Design review of a minibinder against an iron superoxide dismutase

The site on the iron superoxide dismutase of Cupriavidus metallidurans posed a problem of mixed chemistry. Its helices placed hydrophobic side chains beside charges of both signs, while its loops offered glycine-rich backbone, acids and histidines. A binder had to cover the nonpolar surface without leaving polar groups buried and unpaired.

Target sequence: MLYEMKPLGCEPAKLTGLSEKLIFSHYENNYGGAVKRLNAITATLAELDMATAPVFTLNGLKREELIATNSMILHEVYFDSLGDGGSLDGALKTAIERDFGSVERWQAEFTAMGKALGGGSGWVLLTYSPRDGRLVNQWASDHAHTLAGGTPVLALDMYEHSYHMDYGAKAAAYVDAFMQNIHWQRAATRFAAAVRD

Starting binder, a helical protein of 92 residues: SRKERIVEAFLKAFYENFGGKYDYDEVLEFMIKMAEDFGYDDEPLTDFLANFAAEQGGLSDFERQEMYRLLKKAVKSGDPEEFEEIMKKFAR

Backbone model:
């Protein structure tokens, strides 16, 4: 299978506190790199003889396939999470209030989780769990962590490439900038699709 | 290459401090191939090394995250002694 980069989901010129230079570099180098890596891994796996492949080789390739796949998907969600897309309202707001007690409580937790990942790796996801019929703030220390059966509604990229060009070591300021740039209409669309599932 | 030196320094330090389930030369060859053929620059390389250490060394998610932060500096410097100090910190 040949994976292709999705067009950039946000309009970089309209973001506040996240420069066009940062977003284009993130898109072309980190997201684009993940897509290229996934294609190379997929081609290598397609040539592998499962009857004779060493266990270490198969496990290593499948681990890296998962990591590259999730990097591709989560970067797409991240770029779709950014923009000038209105206010939080409607069914998504109701679900956040129900599942976290208030929008303020959700935001405090999501923001705190993001700041706690600063200087390292990982993601914070607002994820819908169809098993529980609930939204959760999902912690992920790398690309491979997922909530089984969950669907990401928002994705905050806490890898240093997401903020270093604009913020250096000041990951907390980056998280605050992300929170100012959430595209709520697209988040609501992702939530509605996840609930219909 | 620089990626080759980094992977070798990492794996030597890992095997000296944690040991290894698999043959060192086979693991080394595989990891170098991954890093070179799949275009791992410093950040995906750091992830790759941290995930290897967590899986093969039995690190908790907390330990993996701490090691990632240290490995990021070691990958940037390429200094074999930094890899050795990191592995000593996490080995039992």
């Amino acid at each position: 299978m040949l994976y292709e980069m999705k067009p950039l989901g946000c309009e970089p010129a309209k973001l506040t506190g996240l420069s066009e230079k940062l977003i284009f570099s993130h898109y072309e180098n980190n997201y684009g790199g993940a897509v290229k890596r996934l294609n190379a891994i997929t081609a290598t796996l397609a040539e592998l003889d499962m009857a004779t492949a060493p266990v270490f080789t198969l496990n290593g390739l499948k681990r890296e396939e998962l990591i590259a796949t999730n990097s591709m998907i989560l970067h797409e969600v991240y770029f779709d999470s950014l923009g000038d897309g209105g206010s939080l309202d409607g069914a998504l707001k109701t679900a956040i209030e129900r599942d976290f007690g208030s929008v303020e409580r959700w935001q405090a937790e999501f923001t705190a989780m993001g700041k706690a990942l600063g200087g390292g790796s990982g993601w914070v996801l607002l994820t819908y769990s169809p098993r529980d019929g609930r939204l959760v703030n999902q912690w992920a220390s790398d690309h491979a962590h997922t909530l089984a059966g969950g669907t990401p509604v928002l994705a905050l990229d806490m890898y240093e490439h997401s903020y270093h060009m604009d913020y250096g070591a000041k990951a907390a300021a980056y998280v605050d900038a992300f929170m100012q740039n959430i595209h709520w209409q697209r988040a609501a669309t992702r939530f509605a699709a996840a609930v219909r599932d | 290459s620089r990626k080759e030196r980094i992977v070798e320094a990492f794996l030597k330090a890992f095997y000296e401090n944690f040991g290894g389930k698999y043959d060192y030369d086979e693991v080394l060859e595989f990891m170098i191939k991954m890093a070179e053929d799949f275009g791992y620059d410093d950040e995906p390389l750091t992830d790759f090394l941290a995930n290897f250490a967590a899986e093969q060394g039995g690190l908790s998610d907390f330990e993996r995250q701490e090691m990632y932060r240290l490995l990021k500096k070691a990958v940037k410097s390429g200094d074999p002694e930094e890899f050795e100090e990191i592995m000593k910190k996490f080995a039992r």

All structures and outcomes described here were computed, and none was tested by experiment. Each variant was made from the current lead, initially the starting binder, and compared with it.

The V27Y and K72N variant was predicted to associate about as readily as the current lead and was not kept. Tyrosine at binder position 27 lay against target Phe56, as valine had. Binder Asn72 replaced lysine's salt bridge to target Glu160 with a hydrogen bond and no longer reached the backbone of target Gly119, suggesting some latitude at both positions.

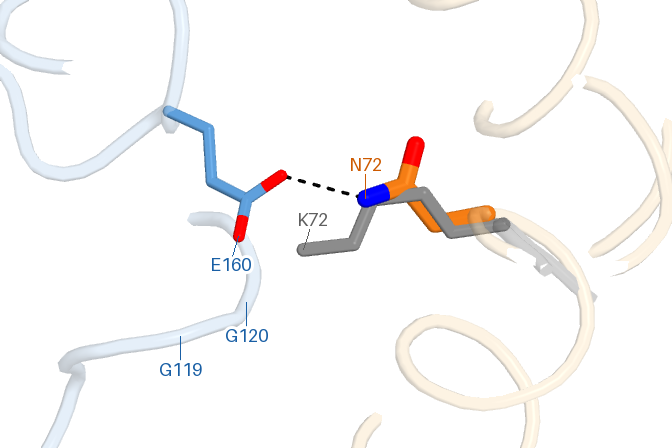
K72N near target Gly119 and Glu160, with the old side chain gray, the new one orange and target residues blue. Only one of the repeated predictions is pictured each time, with dashes for its possible hydrogen bonds; the description keeps to bonds found in a majority of the models.

Y40M with D61E gave a variant expected to bind less tightly, and it was dropped. Tyr40, in a binder loop, had rested against target Arg37 and hydrogen-bonded to target Glu64, whereas methionine only grazed the latter. Binder position 61 stayed against target Trp139, but binder Arg64 lost its salt bridge to target Asp142. Either mutation could have been responsible.

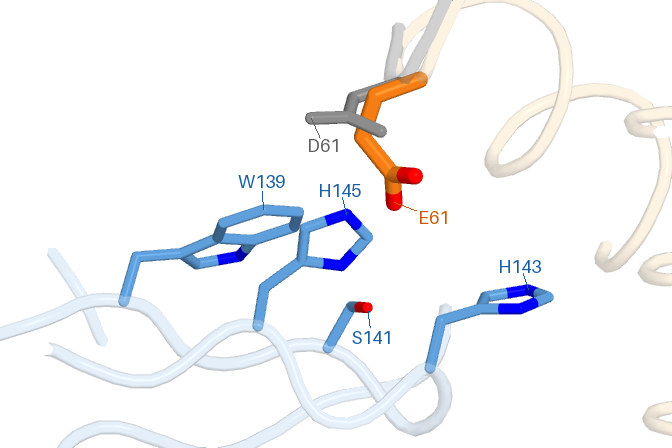
D61E near target Trp139, Ser141, His143 and His145.

Had Y40Q, P44E and R64Y been adopted, the target would have been held more weakly, according to the prediction. Binder Glu44 gained a salt bridge to target Arg37, but binder Gln40 lost tyrosine's contacts. Binder Tyr64 merely leaned on target Asp142, where arginine had paired with that charge and hydrogen-bonded to target Ser121. These losses may have outweighed the new bridge.

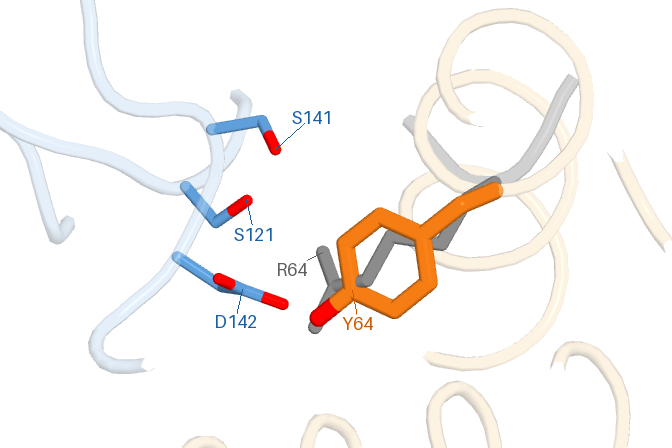
R64Y near target Ser121, Ser141 and Asp142.

Taken on its own, D47E appeared neutral for computed binding, so the current lead stood. The longer acid, on the binder's third helix, kept the hydrogen bond to target Tyr159 and added one to target His143. It also approached the negative charge of target Asp142, which may have cancelled the benefit.

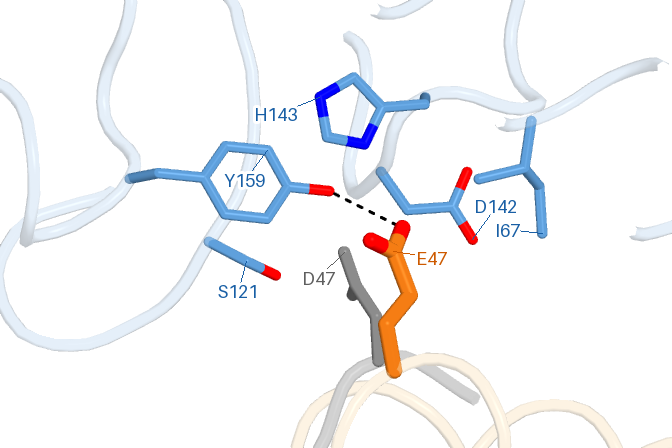
D47E near target Asp142, His143 and Tyr159.

Y40F, P44A and Y68R in the binder left predicted binding much as it was and were not retained. Binder Phe40 stayed against target Arg37 without the hydrogen bond to target Glu64, hinting that the ring mattered more than the hydroxyl. Binder Ala44 drew back from target Arg37, and binder Arg68 only brushed target Gly120 and Ser121, which tyrosine had covered.

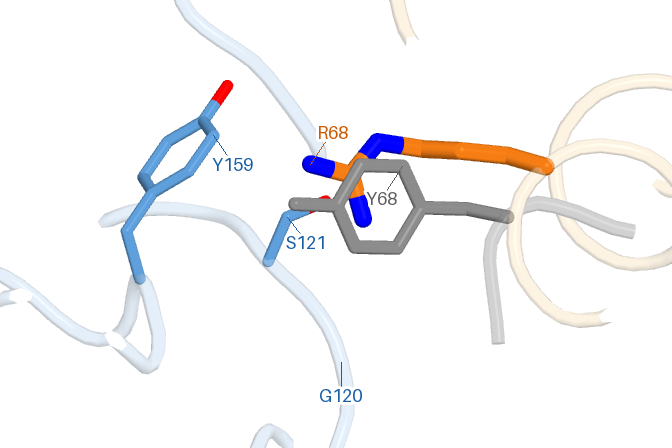
Y68R near target Gly120, Ser121 and Tyr159.

The P44D variant was predicted to associate more readily and became the current lead. Proline, early in the binder's third helix, had simply rested against target Arg37, whereas aspartate formed a salt bridge with it. Since the mutation came alone, the gain belonged to it, most likely through this pairing of opposite charges.

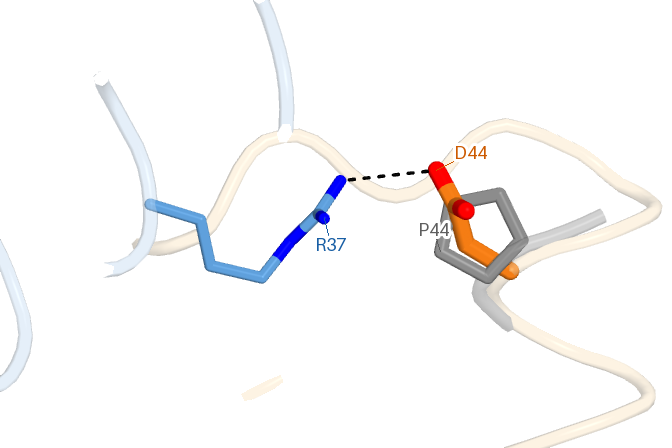
P44D beside target Arg37.

With G39M, T46V and D47E, the binder was expected to bind about as tightly as the current lead, which stayed. Met39 in the binder loop reached target Glu64, while binder Tyr40 gave up its hydrogen bond there and met target Gly33 and Lys36. Binder position 46 made no lasting contact as either residue, and binder Glu47 again neared the like charge of target Asp142.

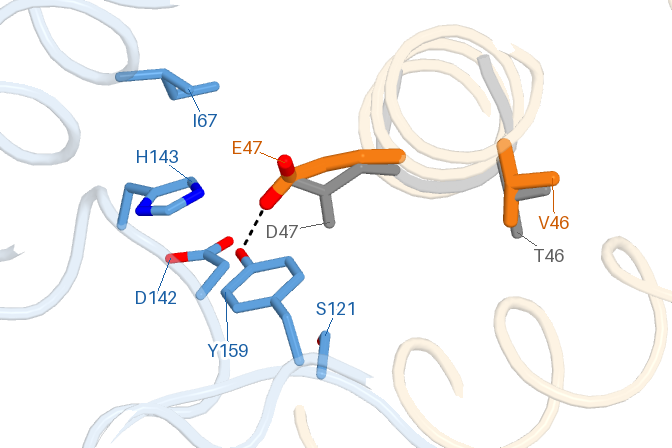
D47E and T46V, shown with target Asp142, His143 and Tyr159.

Adopting F30T, D37K and D47E meant that the target was held slightly more tightly in the prediction, and this variant became the current lead. On the binder's second helix, Thr30 kept contact with target Phe56 and Thr57 but left Gly60 and Leu61, and binder Met34 now met that glycine. Binder Lys37 hydrogen-bonded to target Thr44, where aspartate had lacked a regular partner. Binder Glu47 preserved the bond to target Tyr159. This comparison alone could not apportion the credit.

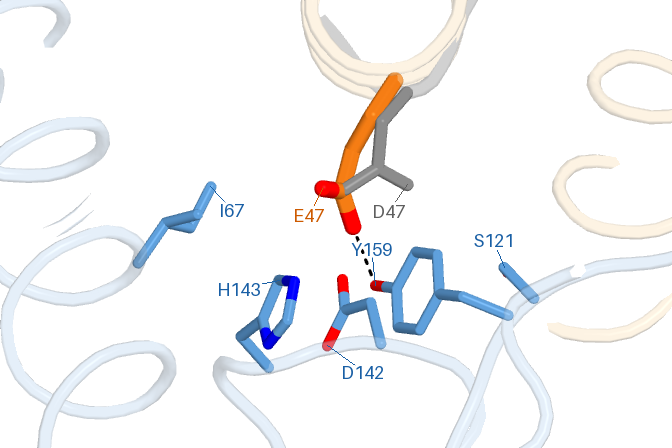
D47E among target Ile67, Ser121, Asp142, His143 and Tyr159.

By itself, E16K appeared to make no difference to modelled binding and was not carried forward. Neither side chain at this position on the binder's first helix engaged the target, so the reversed charge was probably too remote to matter.

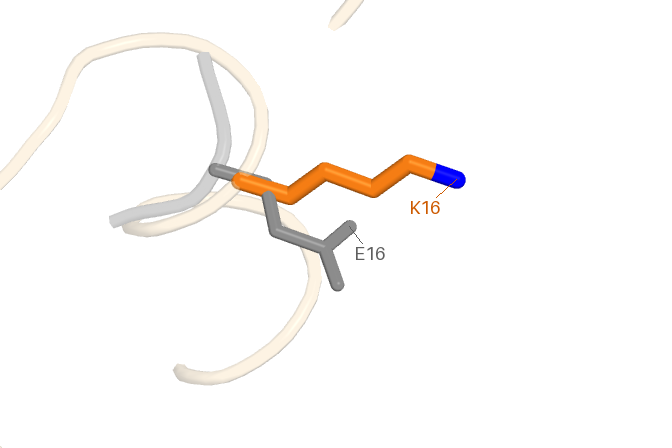
E16K, with no target residue near enough to be drawn.

D44R and Q65Y in the binder weakened predicted binding and were rejected. Binder Arg44 found a salt bridge with target Glu64 but put a positive charge beside target Arg37, formerly aspartate's partner. On the binder's fourth helix, Tyr65 lay against target Leu117 and lost glutamine's hydrogen bonds to the side chain and backbone of target Ser121. Both changes were plausible costs.

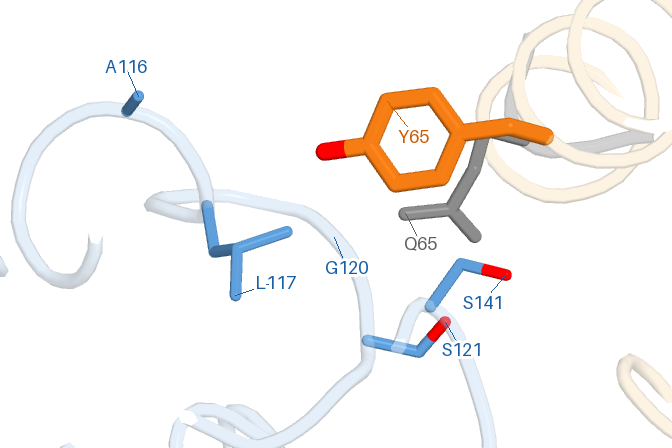
Q65Y near target Leu117, Ser121 and Ser141.

The T30F variant was computed to associate less readily, so threonine stayed. Restoring phenylalanine added contact with target Gly60, but binder Met34 lost its own contact there, and binder Glu55 lost its salt bridge to target Arg63. This reversal isolated a preference for threonine in the current lead, perhaps because the bulky ring altered how neighboring side chains seated.

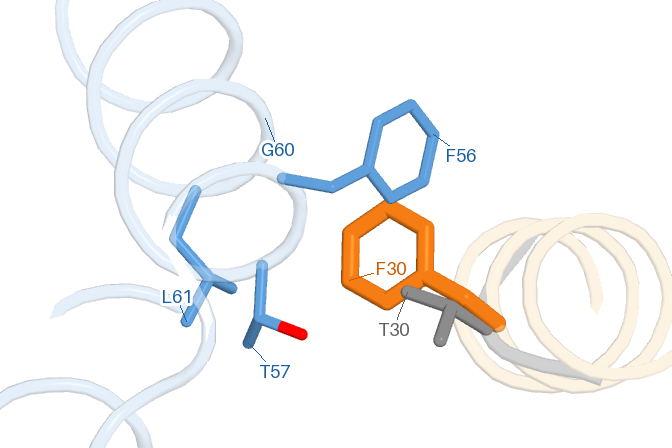
T30F near target Phe56, Thr57, Gly60 and Leu61.

G39M with A54Q produced a variant expected to bind more tightly, and it became the current lead. Where glycine had scarcely met target Arg37, binder Met39 lay against target Glu64, and binder Tyr40 again exchanged its hydrogen bond for contact with target Gly33 and Lys36. Binder position 54 had no stable contact before or after. Broader coverage by the loop may have helped, but G39M had earlier appeared in a neutral variant, so it could not take sole credit.

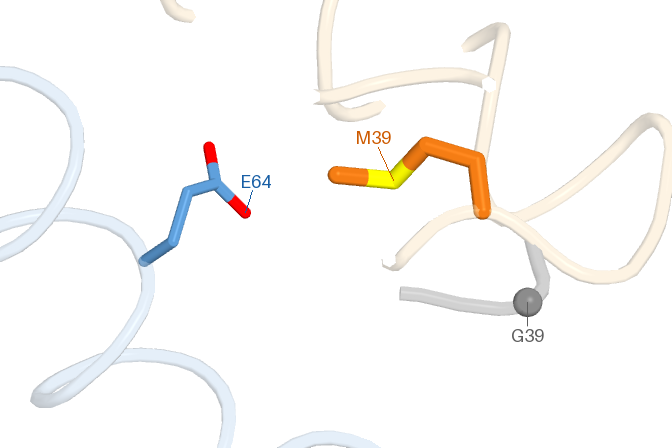
G39M beside target Glu64.

Had D44T and R69V been accepted, the predicted hold on the target would have been weaker. Threonine at binder position 44 still touched target Arg37 but could not pair with its charge. Binder Val69 hardly reached target Gly119 and Gly120 and lost arginine's hydrogen bond to the backbone of target Gly118. Each mutation removed a polar interaction, and either might explain the decline.

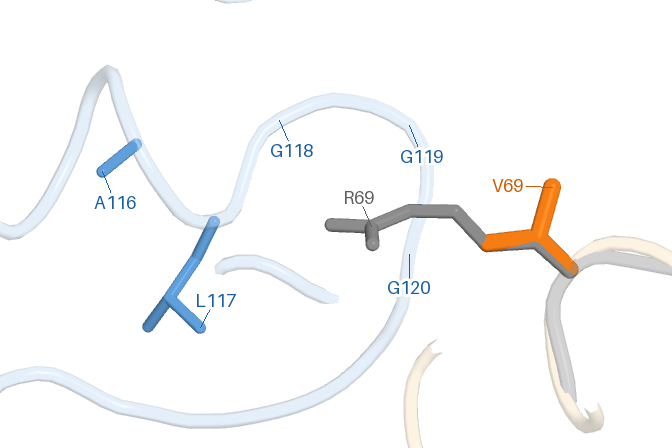
R69V near target Gly118, Gly119 and Gly120.

Taken together, E29D, F38Y and E47D appeared to disfavor modelled binding and were discarded. Binder position 29 remained out of regular contact. Binder Tyr38 kept phenylalanine's place among target Arg37, Ala40, Ile41 and Leu61 and hydrogen-bonded to target Thr44. Binder Asp47 retained target Tyr159 while retreating from Asp142. These local contacts did not explain the result, although elsewhere binder Glu55 lost its bridge to target Arg63.

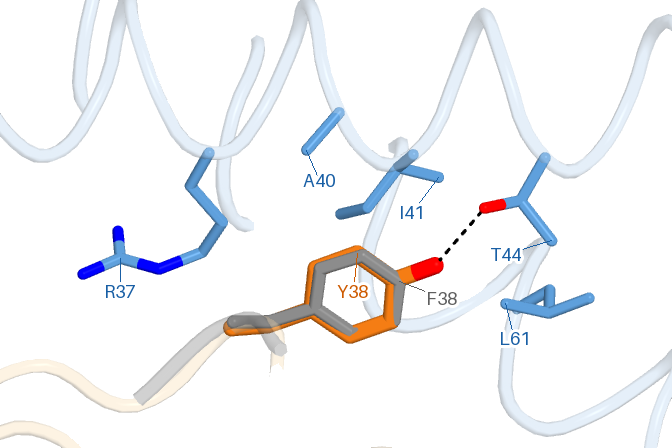
F38Y among target Arg37, Ala40, Ile41, Thr44 and Leu61.

M31L and Q65N in the binder weakened computed binding, leaving the current lead in place. Binder Leu31 met target Phe56 just as methionine had. Binder Asn65, one methylene shorter than glutamine, lost the hydrogen bonds to target Ser121, making insufficient reach the likelier cause.

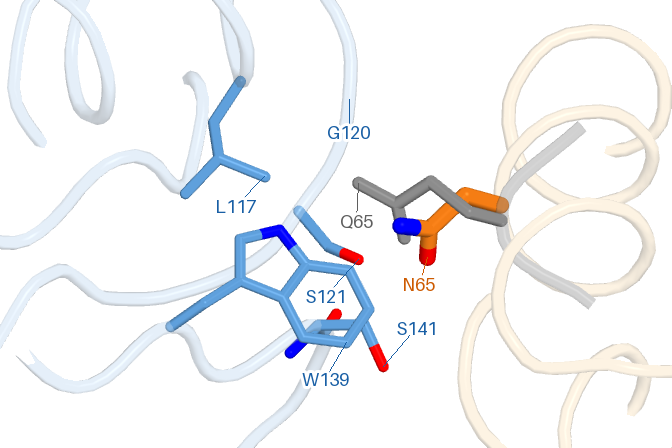
Q65N near target Leu117, Ser121, Trp139 and Ser141.

The Y40D variant was predicted to associate slightly less readily and was set aside. Binder Asp40 formed a salt bridge with target Arg37 but surrendered the ring's coverage of target Gly33 and Lys36. With binder Asp44 already paired to that arginine, another acid apparently did not quite repay the lost surface.

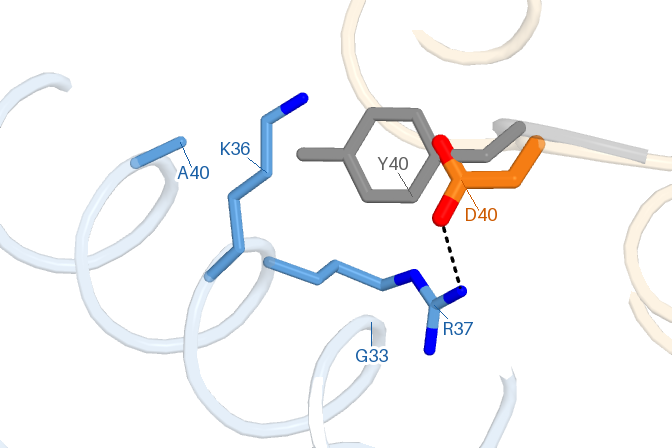
Y40D near target Gly33, Lys36, Arg37 and Ala40.

Taken alone, K72R gave a variant expected to bind about as tightly, and lysine stayed. Binder Arg72 kept the salt bridge to target Glu160 but lost the hydrogen bond to the backbone of target Gly119. As with asparagine earlier, that bond seemed dispensable.

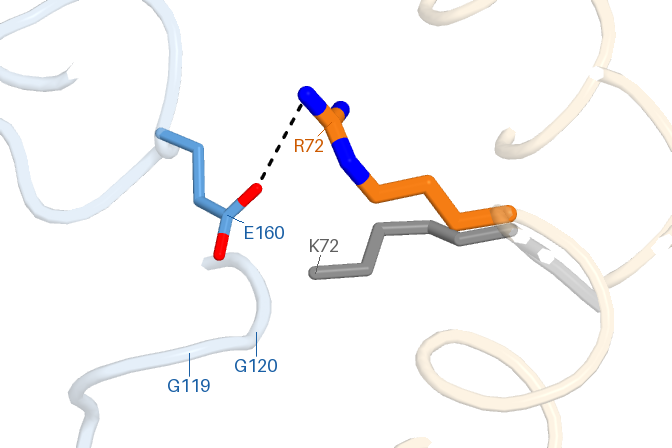
K72R near target Gly119, Gly120 and Glu160.

Had Y40G and Q65D been adopted, the target would have been held far more weakly in the prediction. Binder Gly40 had no side chain to cover target Gly33, Lys36 and Arg37, and binder Asp65 only skimmed target Ser121, without glutamine's hydrogen bonds. Loosening separate parts of the interface at once may explain the size of the loss.

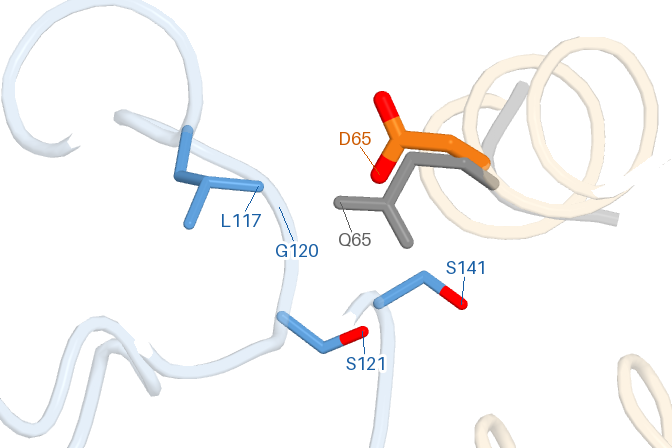
Q65D near target Leu117, Gly120, Ser121 and Ser141.

The best design overall was the variant that introduced G39M and A54Q, carrying P44D, F30T, D37K and D47E from earlier leads. Its predicted binding was far better than that of the starting binder, although confidence in the modelled interface was only moderate.

Final sequence: SRKERIVEAFLKAFYENFGGKYDYDEVLETMIKMAEKFMYDDEDLTEFLANFAQEQGGLSDFERQEMYRLLKKAVKSGDPEEFEEIMKKFAR

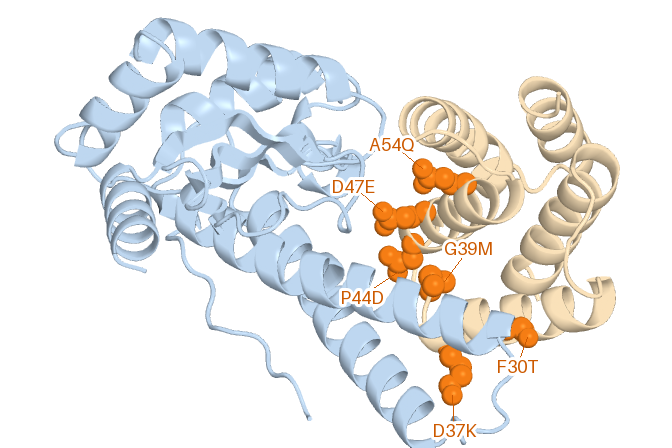
The whole final complex, with the target pale blue, the binder pale orange and side chains that differ from the start as orange spheres.

Along the target's helices, the predictions favored nonpolar coverage with a well-placed charge. Binder Tyr22, Val27, Met31 and Phe52 surrounded target Phe56, while binder Met34 and Phe38 covered the surface around target Leu61. The clearest preferences, each isolated by a single mutation, were for aspartate at binder position 44, facing target Arg37, and for threonine over phenylalanine at binder position 30. In the binder loop, an aromatic ring seemed preferred at position 40, with less certain support for methionine at 39.

Along the target's loops, the predictions favored polar side chains with sufficient reach: binder Gln65 for target Ser121, binder Arg64 for target Asp142 and binder Arg69 for the glycine-rich backbone. That evidence came only from combined mutations. Binder positions 47 and 72 tolerated conservative exchanges. The changes to avoid, on these predictions, were removing the ring at binder position 40, neutralizing or reversing the charge at 44, and replacing the side chains at 64, 65 or 69 with ones unable to keep their hydrogen bonds.